The target is an antitoxin from unclassified Candidatus Gastranaerophilales, possibly a single domain of the protein.

Target sequence: MKTRFYYQIDYIDENGFANYIDTFCENKLKKAKKHWKILSLAQACISRDTYFVLDMYSYQEDETGLAIDDTDEWIKQILPERK

Starting nanobody binder, numbered sequentially along the chain: QVQLQESGGGLVQAGGSLRLSCAASGSTSKFYSMGWYRQAPGKEREFVAAITIAGITNYADSVKGRFTISRDNAKNTVYLQMNSLKPEDTAVYYCAVYDFRYSNTIYWGQGTQVTVSS

Co-folded model of the target and the binder:
Amino acid sequence: MKTRFYYQIDYIDENGFANYIDTFCENKLKKAKKHWKILSLAQACISRDTYFVLDMYSYQEDETGLAIDDTDEWIKQILPERK
Amino acid sequence: QVQLQESGGGLVQAGGSLRLSCAASGSTSKFYSMGWYRQAPGKEREFVAAITIAGITNYADSVKGRFTISRDNAKNTVYLQMNSLKPEDTAVYYCAVYDFRYSNTIYWGQGTQVTVSS
């Protein structure tokens, strides 16, 4: 088994519920950060109680390169940065 | 498919306390957001409280200071501690969870009745 990563942008609504926006492969972190910044700048003009997060996730692949269901785990928030 | 089991509802006198629980099964992954909504007869379902996987909490203004949300990620369970209950808190309370793996999928519980008598 091999551990793989991906990045996901979610919209956090005023109630704190996440809503899916987009997913990026593990070698696309720079693109994901750029997308997050564009969305966040646009959101600042519209609403103060909502925001976007960019998070890192992992999953497992079998020896044939297929993703194994139910192995996804949240690793950490990438953006906005937390102290 | 995710299944939600709510518990802890019931009848309580005003000023009393209840603790609601919602356990999720059918997935081993943690949910991003877990929370509670409520619906009184003749009213729209309204937000009560939510907690993210990072531990960030949100509360409706009507329950701030009285209700506390928490989660146990190992058990995929969310809790709502309801203190200083008022008759206007009477409603069916629904558990809601967001699964980050299934694009924009929110799973809802069947609801548990909370009745606060004066």
């Amino acid at each position: 088994m091999k551990t793989r990563f991906y990045y996901q942008i979610d919209y956090i609504d005023e109630n704190g519920f996440a809503n899916y926006i987009d997913t990026f492969c593990e070698n696309k972190l720079k693109k994901a950060k750029k997308h997050w910044k564009i969305l966040s700048l646009a959101q600042a003009c519209i609403s103060r109680d909502t925001y976007f997060v960019l998070d890192m996730y992992s999953y497992q692949e079998d020896e044939t390169g297929l993703a194994i269901d139910d192995t996804d785990e949240w690793i950490k928030q990438i953006l906005p940065e937390r102290k | 498919q995710v299944q939600l089991q709510e518990s802890g509802g019931g009848l309580v006198q005003a000023g009393g306390s209840l603790r609601l629980s919602c356990a999720a099964s059918g997935s081993t992954s943690k949910f991003y957001s877990m929370g509670w909504y409520r619906q009184a007869p003749g009213k729209e379902r309204e937000f009560v409280a939510a907690i993210t996987i990072a531990g960030i909490t949100n509360y409706a203004d009507s329950v701030k200071g009285r209700f506390t949300i928490s989660r146990d990620n190992a058990k995929n369970t969310v809790y709502l501690q309801m203190n200083s209950l008022k008759p206007e808190d009477t409603a069916v309370y629904y558990c809601a969870v967001y699964d980050f793996r299934y694009s924009n999928t929110i799973y809802w519980g069947q609801g548990t009745q909370v009745t606060v008598s004066s």

All structures and binding outcomes here are computed predictions, not measurements.

## Trial 1: I53Y

Given I53Y, predicted binding to the target drops. In the starting design, I53 in the binder's CDR2 rests against the target's W74. The variant has no reliable pose, so the tyrosine's contacts are unknown, but its longer ring may not fit where isoleucine does. I53 stays.

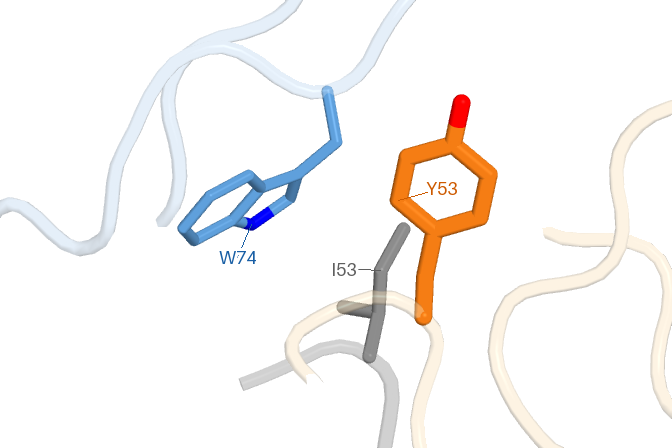
I53Y beside the target's W74, with the old side chain in gray, the new one in orange and target residues in blue. The close-ups each come from a single predicted structure, whose polar contacts are dashed; some don't hold up in repeat predictions, and the text doesn't count them.

## Trial 2: R101H

Once R101H is in the sequence, affinity is expected to be about unchanged. R101 in CDR3 forms a salt bridge with the target's D70 and lies against D72. The shorter, mostly neutral histidine only grazes the target's Y6 and D72, and the binder's S103 leaves the target's Y20. The salt bridge seems to contribute little, perhaps because water competes for it. The swap is not kept.

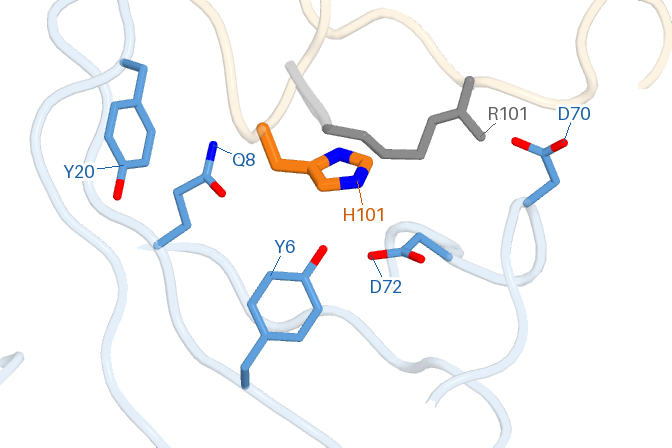
R101H with target residues Y6, D70 and D72.

## Trial 3: Y32K and Y98F

The variant with Y32K and Y98F is predicted to bind less strongly than the best design so far. Y32 in CDR1 sits against the target's I12, A18 and D55 and hydrogen-bonds to D55. Y98 in CDR3 lies along target residues F17 to N19 and hydrogen-bonds to D10 and the backbone of Y20.

The swaps remove a ring at 32 and a hydroxyl at 98. No dependable pose emerges, the two effects cannot be separated, and both swaps are dropped.

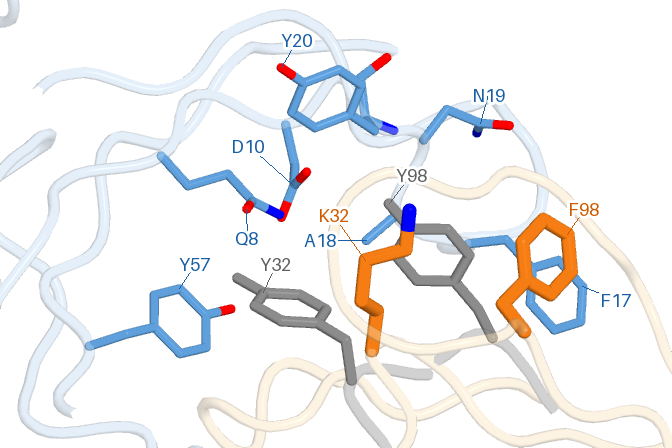
Y32K and Y98F with target residues D10, F17, A18, N19 and Y20.

## Trial 4: S33H and N104D

When S33H and N104D go into the binder, predicted affinity falls sharply. S33 in CDR1 touches the target's F17 and hydrogen-bonds to the backbone of G16 and A18, while N104 in CDR3 bonds to the backbone of Y20. The variant cannot be placed with confidence. Histidine may be too bulky so near the target's backbone, or aspartate may be unwelcome near the target's acidic D10. Neither swap is kept.

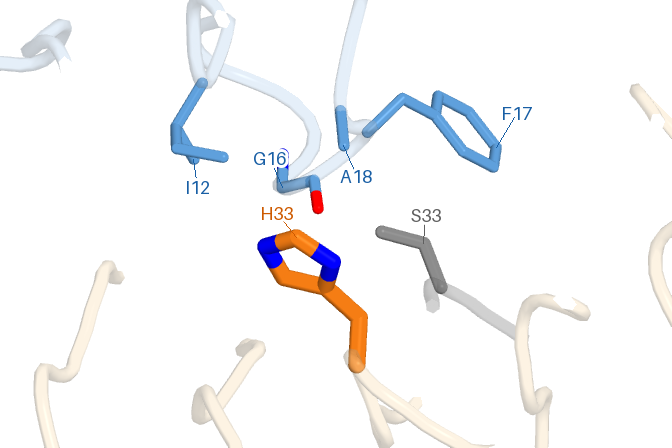
S33H with target residues I12, G16, F17 and A18.

## Trial 5: Y32K and N58E

In the variant carrying Y32K and N58E, modelled recognition of the target is far poorer than in the best design so far. Lysine again replaces the ring that covers the target's I12 and A18, and glutamate puts a charge in CDR2 where N58 meets the target's neutral N15. The pose is uncertain. Y32K is common to this trial and trial 3, which makes it a suspect, though neither isolates it. Both swaps are set aside.

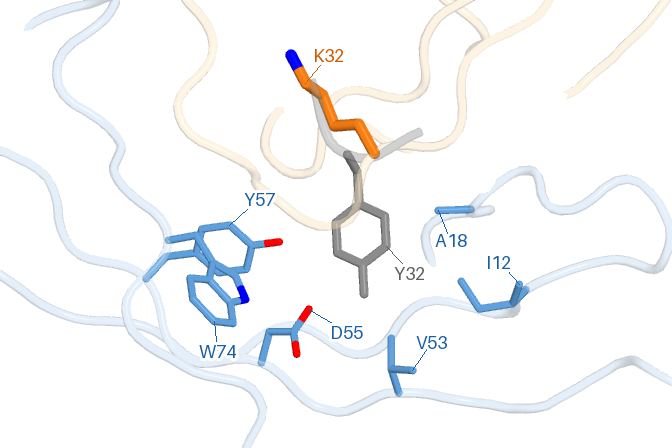
Y32K with target residues I12, A18 and D55.

## Trial 6: Y32W

Predicted binding, given Y32W, stays about level. Tryptophan keeps the contacts with the target's I12 and A18, reaches V53 and still hydrogen-bonds to D55. Elsewhere, the binder's S27 gains a hydrogen bond to the target's D70, and the binder's K30 a salt bridge to E73, with no net benefit. Tryptophan and tyrosine both pair an aromatic face with a hydrogen-bond donor, which probably makes them interchangeable here. Y32 stays.

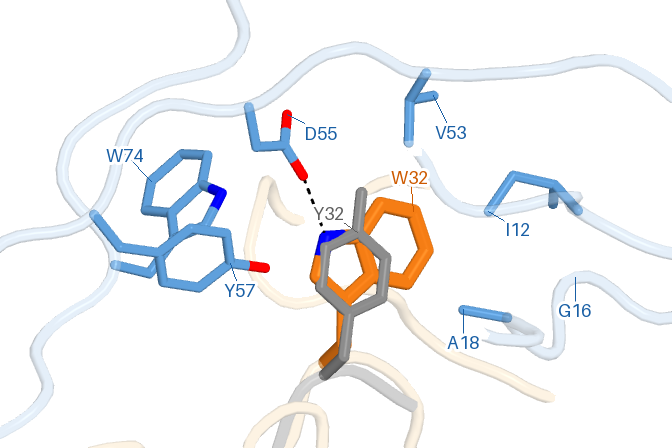
Y32W with target residues I12, A18, V53 and D55.

## Trial 7: S33T and V97T

With S33T and V97T in the sequence, affinity is expected to be lower. Threonine keeps a hydroxyl at 33 but adds a methyl group where serine fits closely against the target's G16, F17 and A18. V97 in CDR3 only brushes the target's F17, so a polar replacement might matter more to the binder's own fold. Without a trustworthy pose, either explanation remains possible. Neither swap goes forward.

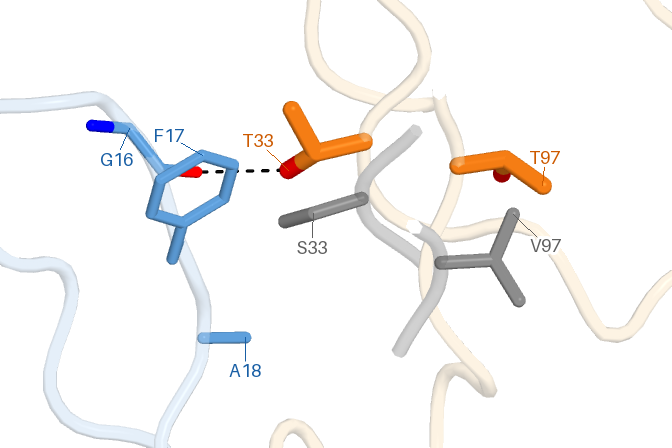
S33T and V97T with target residues G16, F17 and A18.

## Trial 8: Y32N

The Y32N variant is predicted to bind far less strongly than the best design so far, and it has no convincing pose. Asparagine can donate a hydrogen bond, but it is probably too short to reach the target's D55 and cannot cover I12 and A18 as a ring does. Taken with Y32W, this single swap suggests that the position needs a large aromatic side chain. Y32 is retained.

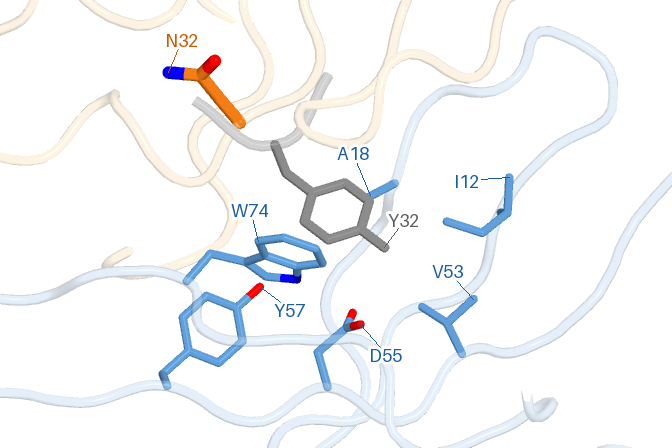
Y32N laid onto the earlier design's pose, with target residues I12, A18 and D55.

## Trial 9: N104H

Putting N104H into the binder raises predicted affinity for the target. The asparagine's hydrogen bond to the backbone of the target's Y20 gives way to histidine resting against that residue. The binder's I106 now meets the target's F17, while the binder's F100 and S103 lose touch with the target's D72 and Y20, respectively. A polar ring may suit this partly aromatic surface better than a small amide. N104H is carried forward into the best design so far.

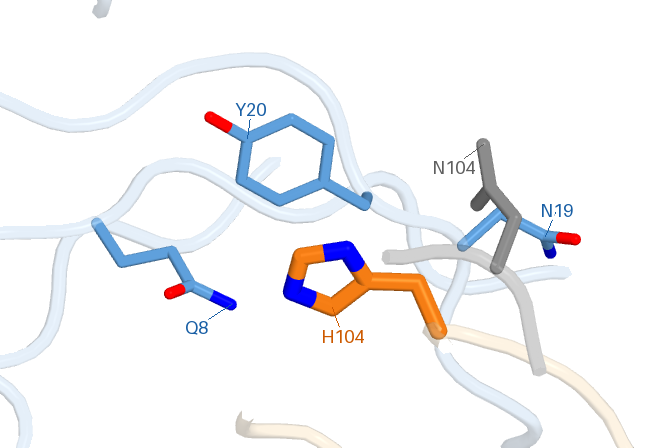
N104H with target residues Q8, N19 and Y20.

## Trial 10: G35T and N58Y

In the variant with G35T and N58Y, computed recognition is much poorer than in the best design so far. G35, at the end of CDR1, lies just within reach of the target's F17, and a side chain there could take up room that the ring needs. Tyrosine at 58 could likewise crowd the target's N15. No reliable pose is available to tell these ideas apart. Both swaps are discarded.

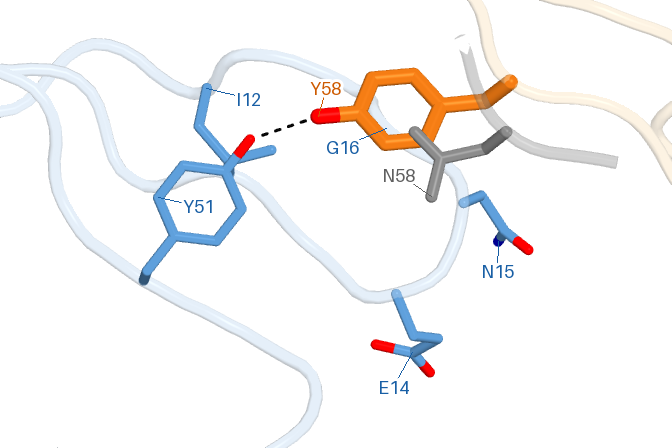
N58Y with target residues E14, N15 and G16.

## Trial 11: N58G

Given N58G, modelled binding drops. The binder's N58 sits against the target's N15, whereas glycine hardly reaches it, and the binder's framework residue Y37 also loses its hydrogen bond to N15. The asparagine may help hold this target loop in place. It stays, as no replacement tried at 58, alone or paired, has matched it.

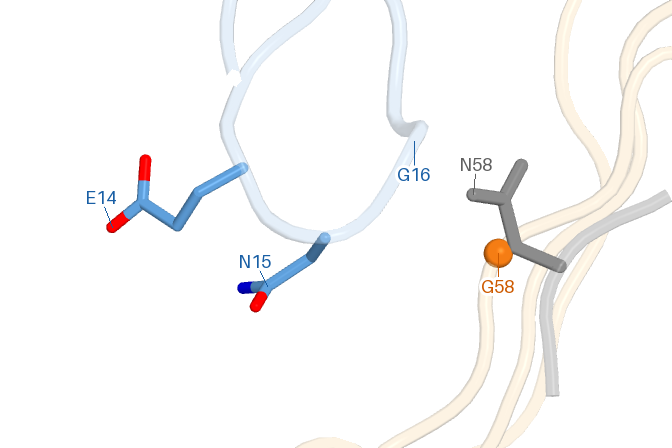
N58G with target residues E14, N15 and G16.

## Trial 12: Y98N

Once Y98N is in the sequence, affinity is predicted to be higher. By now the tyrosine lies along the target's F17, A18 and N19 and bonds to the backbone of Y20. Asparagine keeps the F17 contact and bonds to the backbone of A18, a bond that the binder's S33 gives up. The binder's H104 now touches and hydrogen-bonds to the target's D10, and the binder's Y102 meets Y20, although R101 and I106 lose their contacts with the target's D72 and F17.

The smaller residue may let CDR3 settle differently, with H104 against D10. Y98N joins the best design so far.

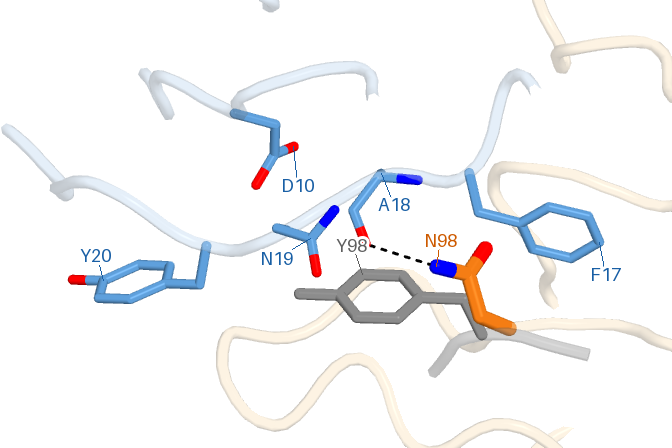
Y98N with target residues D10, F17, A18, N19 and Y20.

## Trial 13: Y32L and F100D

With Y32L and F100D, the variant is expected to bind less strongly than the best design so far. Leucine touches the target's A18 and Y20 but gives up I12 and the hydrogen bond to D55. F100 in CDR3 had nestled against the target's Y57, E73 and W74, while aspartate only skims Q8 and Y20.

The binder's K30 trades its salt bridge with the target's E73 for contacts with Y6 and Y57, and the binder's A96 leaves the target's F17. Losing either aromatic ring could account for the decline. Neither swap is kept.

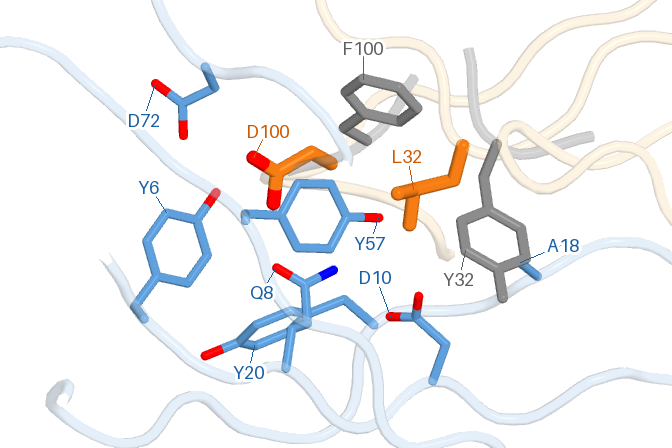
Y32L and F100D with target residues Q8, A18, Y20 and Y57.

## Trial 14: A50D and T52S

When A50D and T52S are put into CDR2, predicted affinity falls steeply. The binder's A50 lies against the target's F17, and T52 lightly touches the target's G16 and Y51. The variant has no credible pose. Burying a charge beside a phenyl ring is usually costly, so A50D is the likelier cause, but it is not tested alone. Both swaps are dropped.

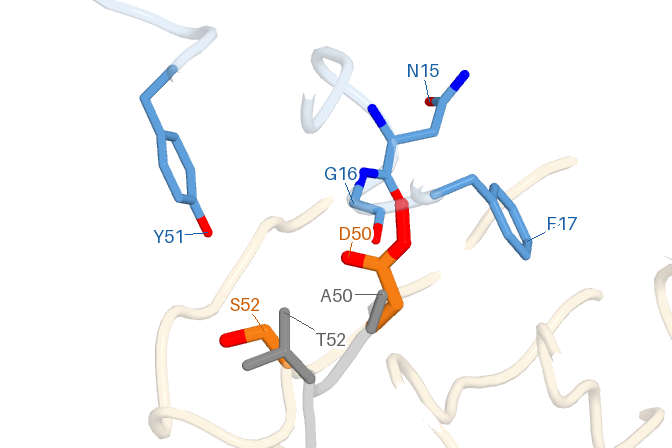
A50D and T52S with target residues G16, F17 and Y51.

## Trial 15: A54H

In the A54H variant, modelled recognition is far poorer than in the best design so far. Like alanine, histidine at this CDR2 position touches the target's W74, and it adds a contact and a hydrogen bond with Q77. The binder's R101 also regains the target's D72. These added contacts do not explain the loss. A54 stays.

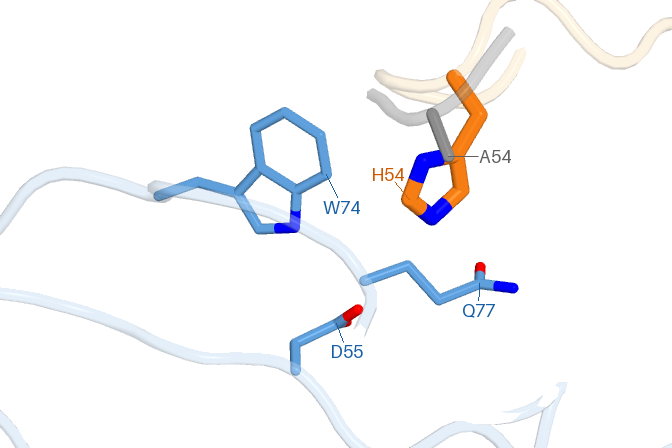
A54H with target residues D55, W74 and Q77.

## Trial 16: Y102D and I106L

Given Y102D and I106L, both in CDR3, predicted binding rises greatly. Y102 had leaned on the target's Y20, whereas aspartate makes no lasting contact. At 106 the reverse happens: isoleucine had no stable partner, and leucine reaches the target's F17. The binder's Y32, N98 and R101 also gain contacts with the target's W74, A18 and D70, respectively.

Leucine's shape may complete the nonpolar pocket around F17, and aspartate may favor a useful loop conformation, but neither swap can be credited alone. Both are carried forward.

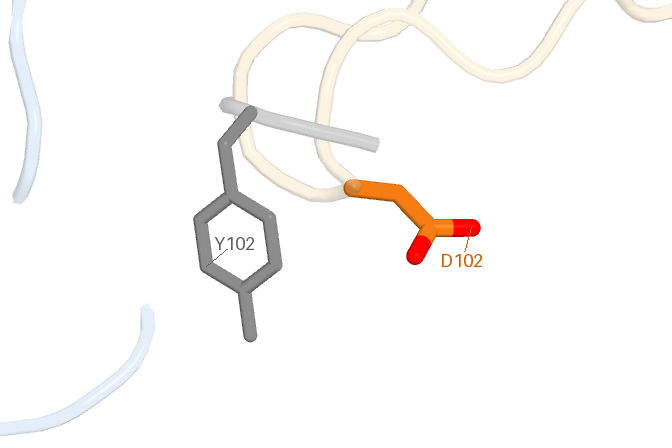
Y102D, with the old binder laid onto the new pose and no target residue close enough to be drawn.

## Trial 17: K30Y and F100R

Once K30Y and F100R are in the sequence, affinity is expected to be much lower. K30 in CDR1 only grazes the target's D72 and E73, while tyrosine settles against Y57 and E73. Arginine at 100 keeps the target's Y57 and D72, hydrogen-bonds to Y6 and Q8 and forms a salt bridge with D72, but loses the phenylalanine's contacts with E73 and W74.

The binder's R101 shifts from the target's D70 to a salt bridge with D72, the binder's Y32 leaves W74, and H104 loses a bond to Q8. The new polar links may be a poor exchange for aromatic packing around W74, though the swaps are not separated. Neither is kept.

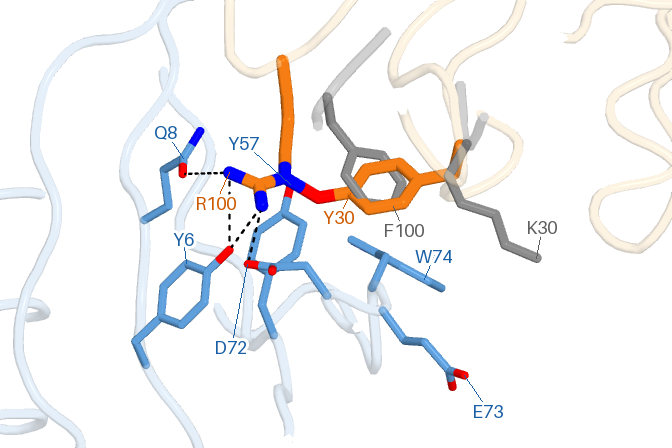
F100R and K30Y with target residues Y6, Q8, Y57, D72, E73 and W74.

## Trial 18: Y32K

The Y32K variant is predicted to bind far less strongly than the best design so far. Lysine keeps the target's A18 but turns toward Q8 and D10, forming a hydrogen bond and a salt bridge. It abandons I12, W74 and D55, and the binder's N98 loses its packing against the target's F17 and A18. With the swap now isolated, a salt bridge appears unable to replace the ring and its bond to D55. Y32 stays.

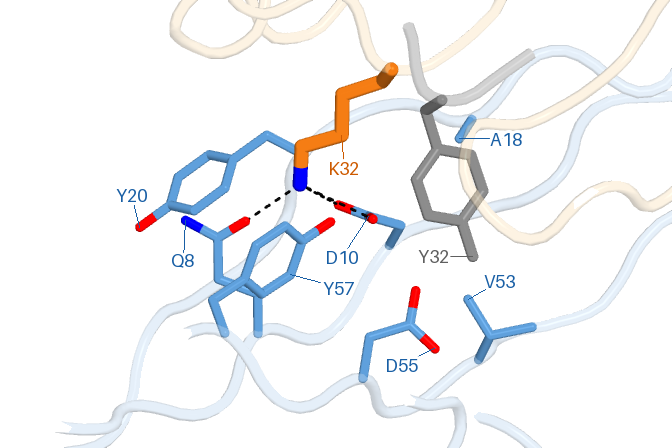
Y32K with target residues Q8, D10, A18 and D55.

## The final design

The best design overall comes from trial 16 and carries Y98N, Y102D, N104H and I106L, all in CDR3. It is predicted to bind far better than the starting design, with a confidently modelled interface.

Final sequence: QVQLQESGGGLVQAGGSLRLSCAASGSTSKFYSMGWYRQAPGKEREFVAAITIAGITNYADSVKGRFTISRDNAKNTVYLQMNSLKPEDTAVYYCAVNDFRDSHTLYWGQGTQVTVSS

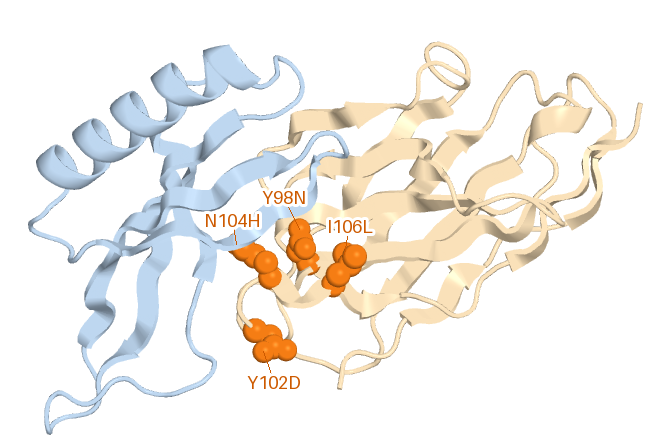
The whole final complex, with the target in pale blue, the binder in pale orange and the side chains that differ from the start as orange spheres.

## What this target wants from a binder

The predictions favor a close, uncharged pocket around the target's F17, lined by the binder's S33, Y37, A50, A96, N98 and L106. At binder position 32 they favor tyrosine or tryptophan, which cover the target's I12 and A18 and donate a hydrogen bond to D55. Phenylalanine at 100, isoleucine at 53 and alanine at 54 gather around the target's W74, while Y37, F47 and N58 hold the target's N15.

In CDR3, the predictions favor a small amide at 98 that bonds to the target's backbone, and histidine at 104 lying over Y20 and bonding to Q8 and D10. Aspartate at 102 and leucine at 106 are supported only as a pair, and position 101 tolerates histidine in the starting design.

The predictions argue against lysine or asparagine at 32, larger rings at 53 or 54, and glycine at 58. Less firmly, since the evidence comes from paired swaps, they disfavor added bulk at 33 or 35 and a charge at 50 or 100. Although this face of the target is rich in acidic residues, new salt bridges bring no predicted gain, and the favored designs keep their aromatic packing.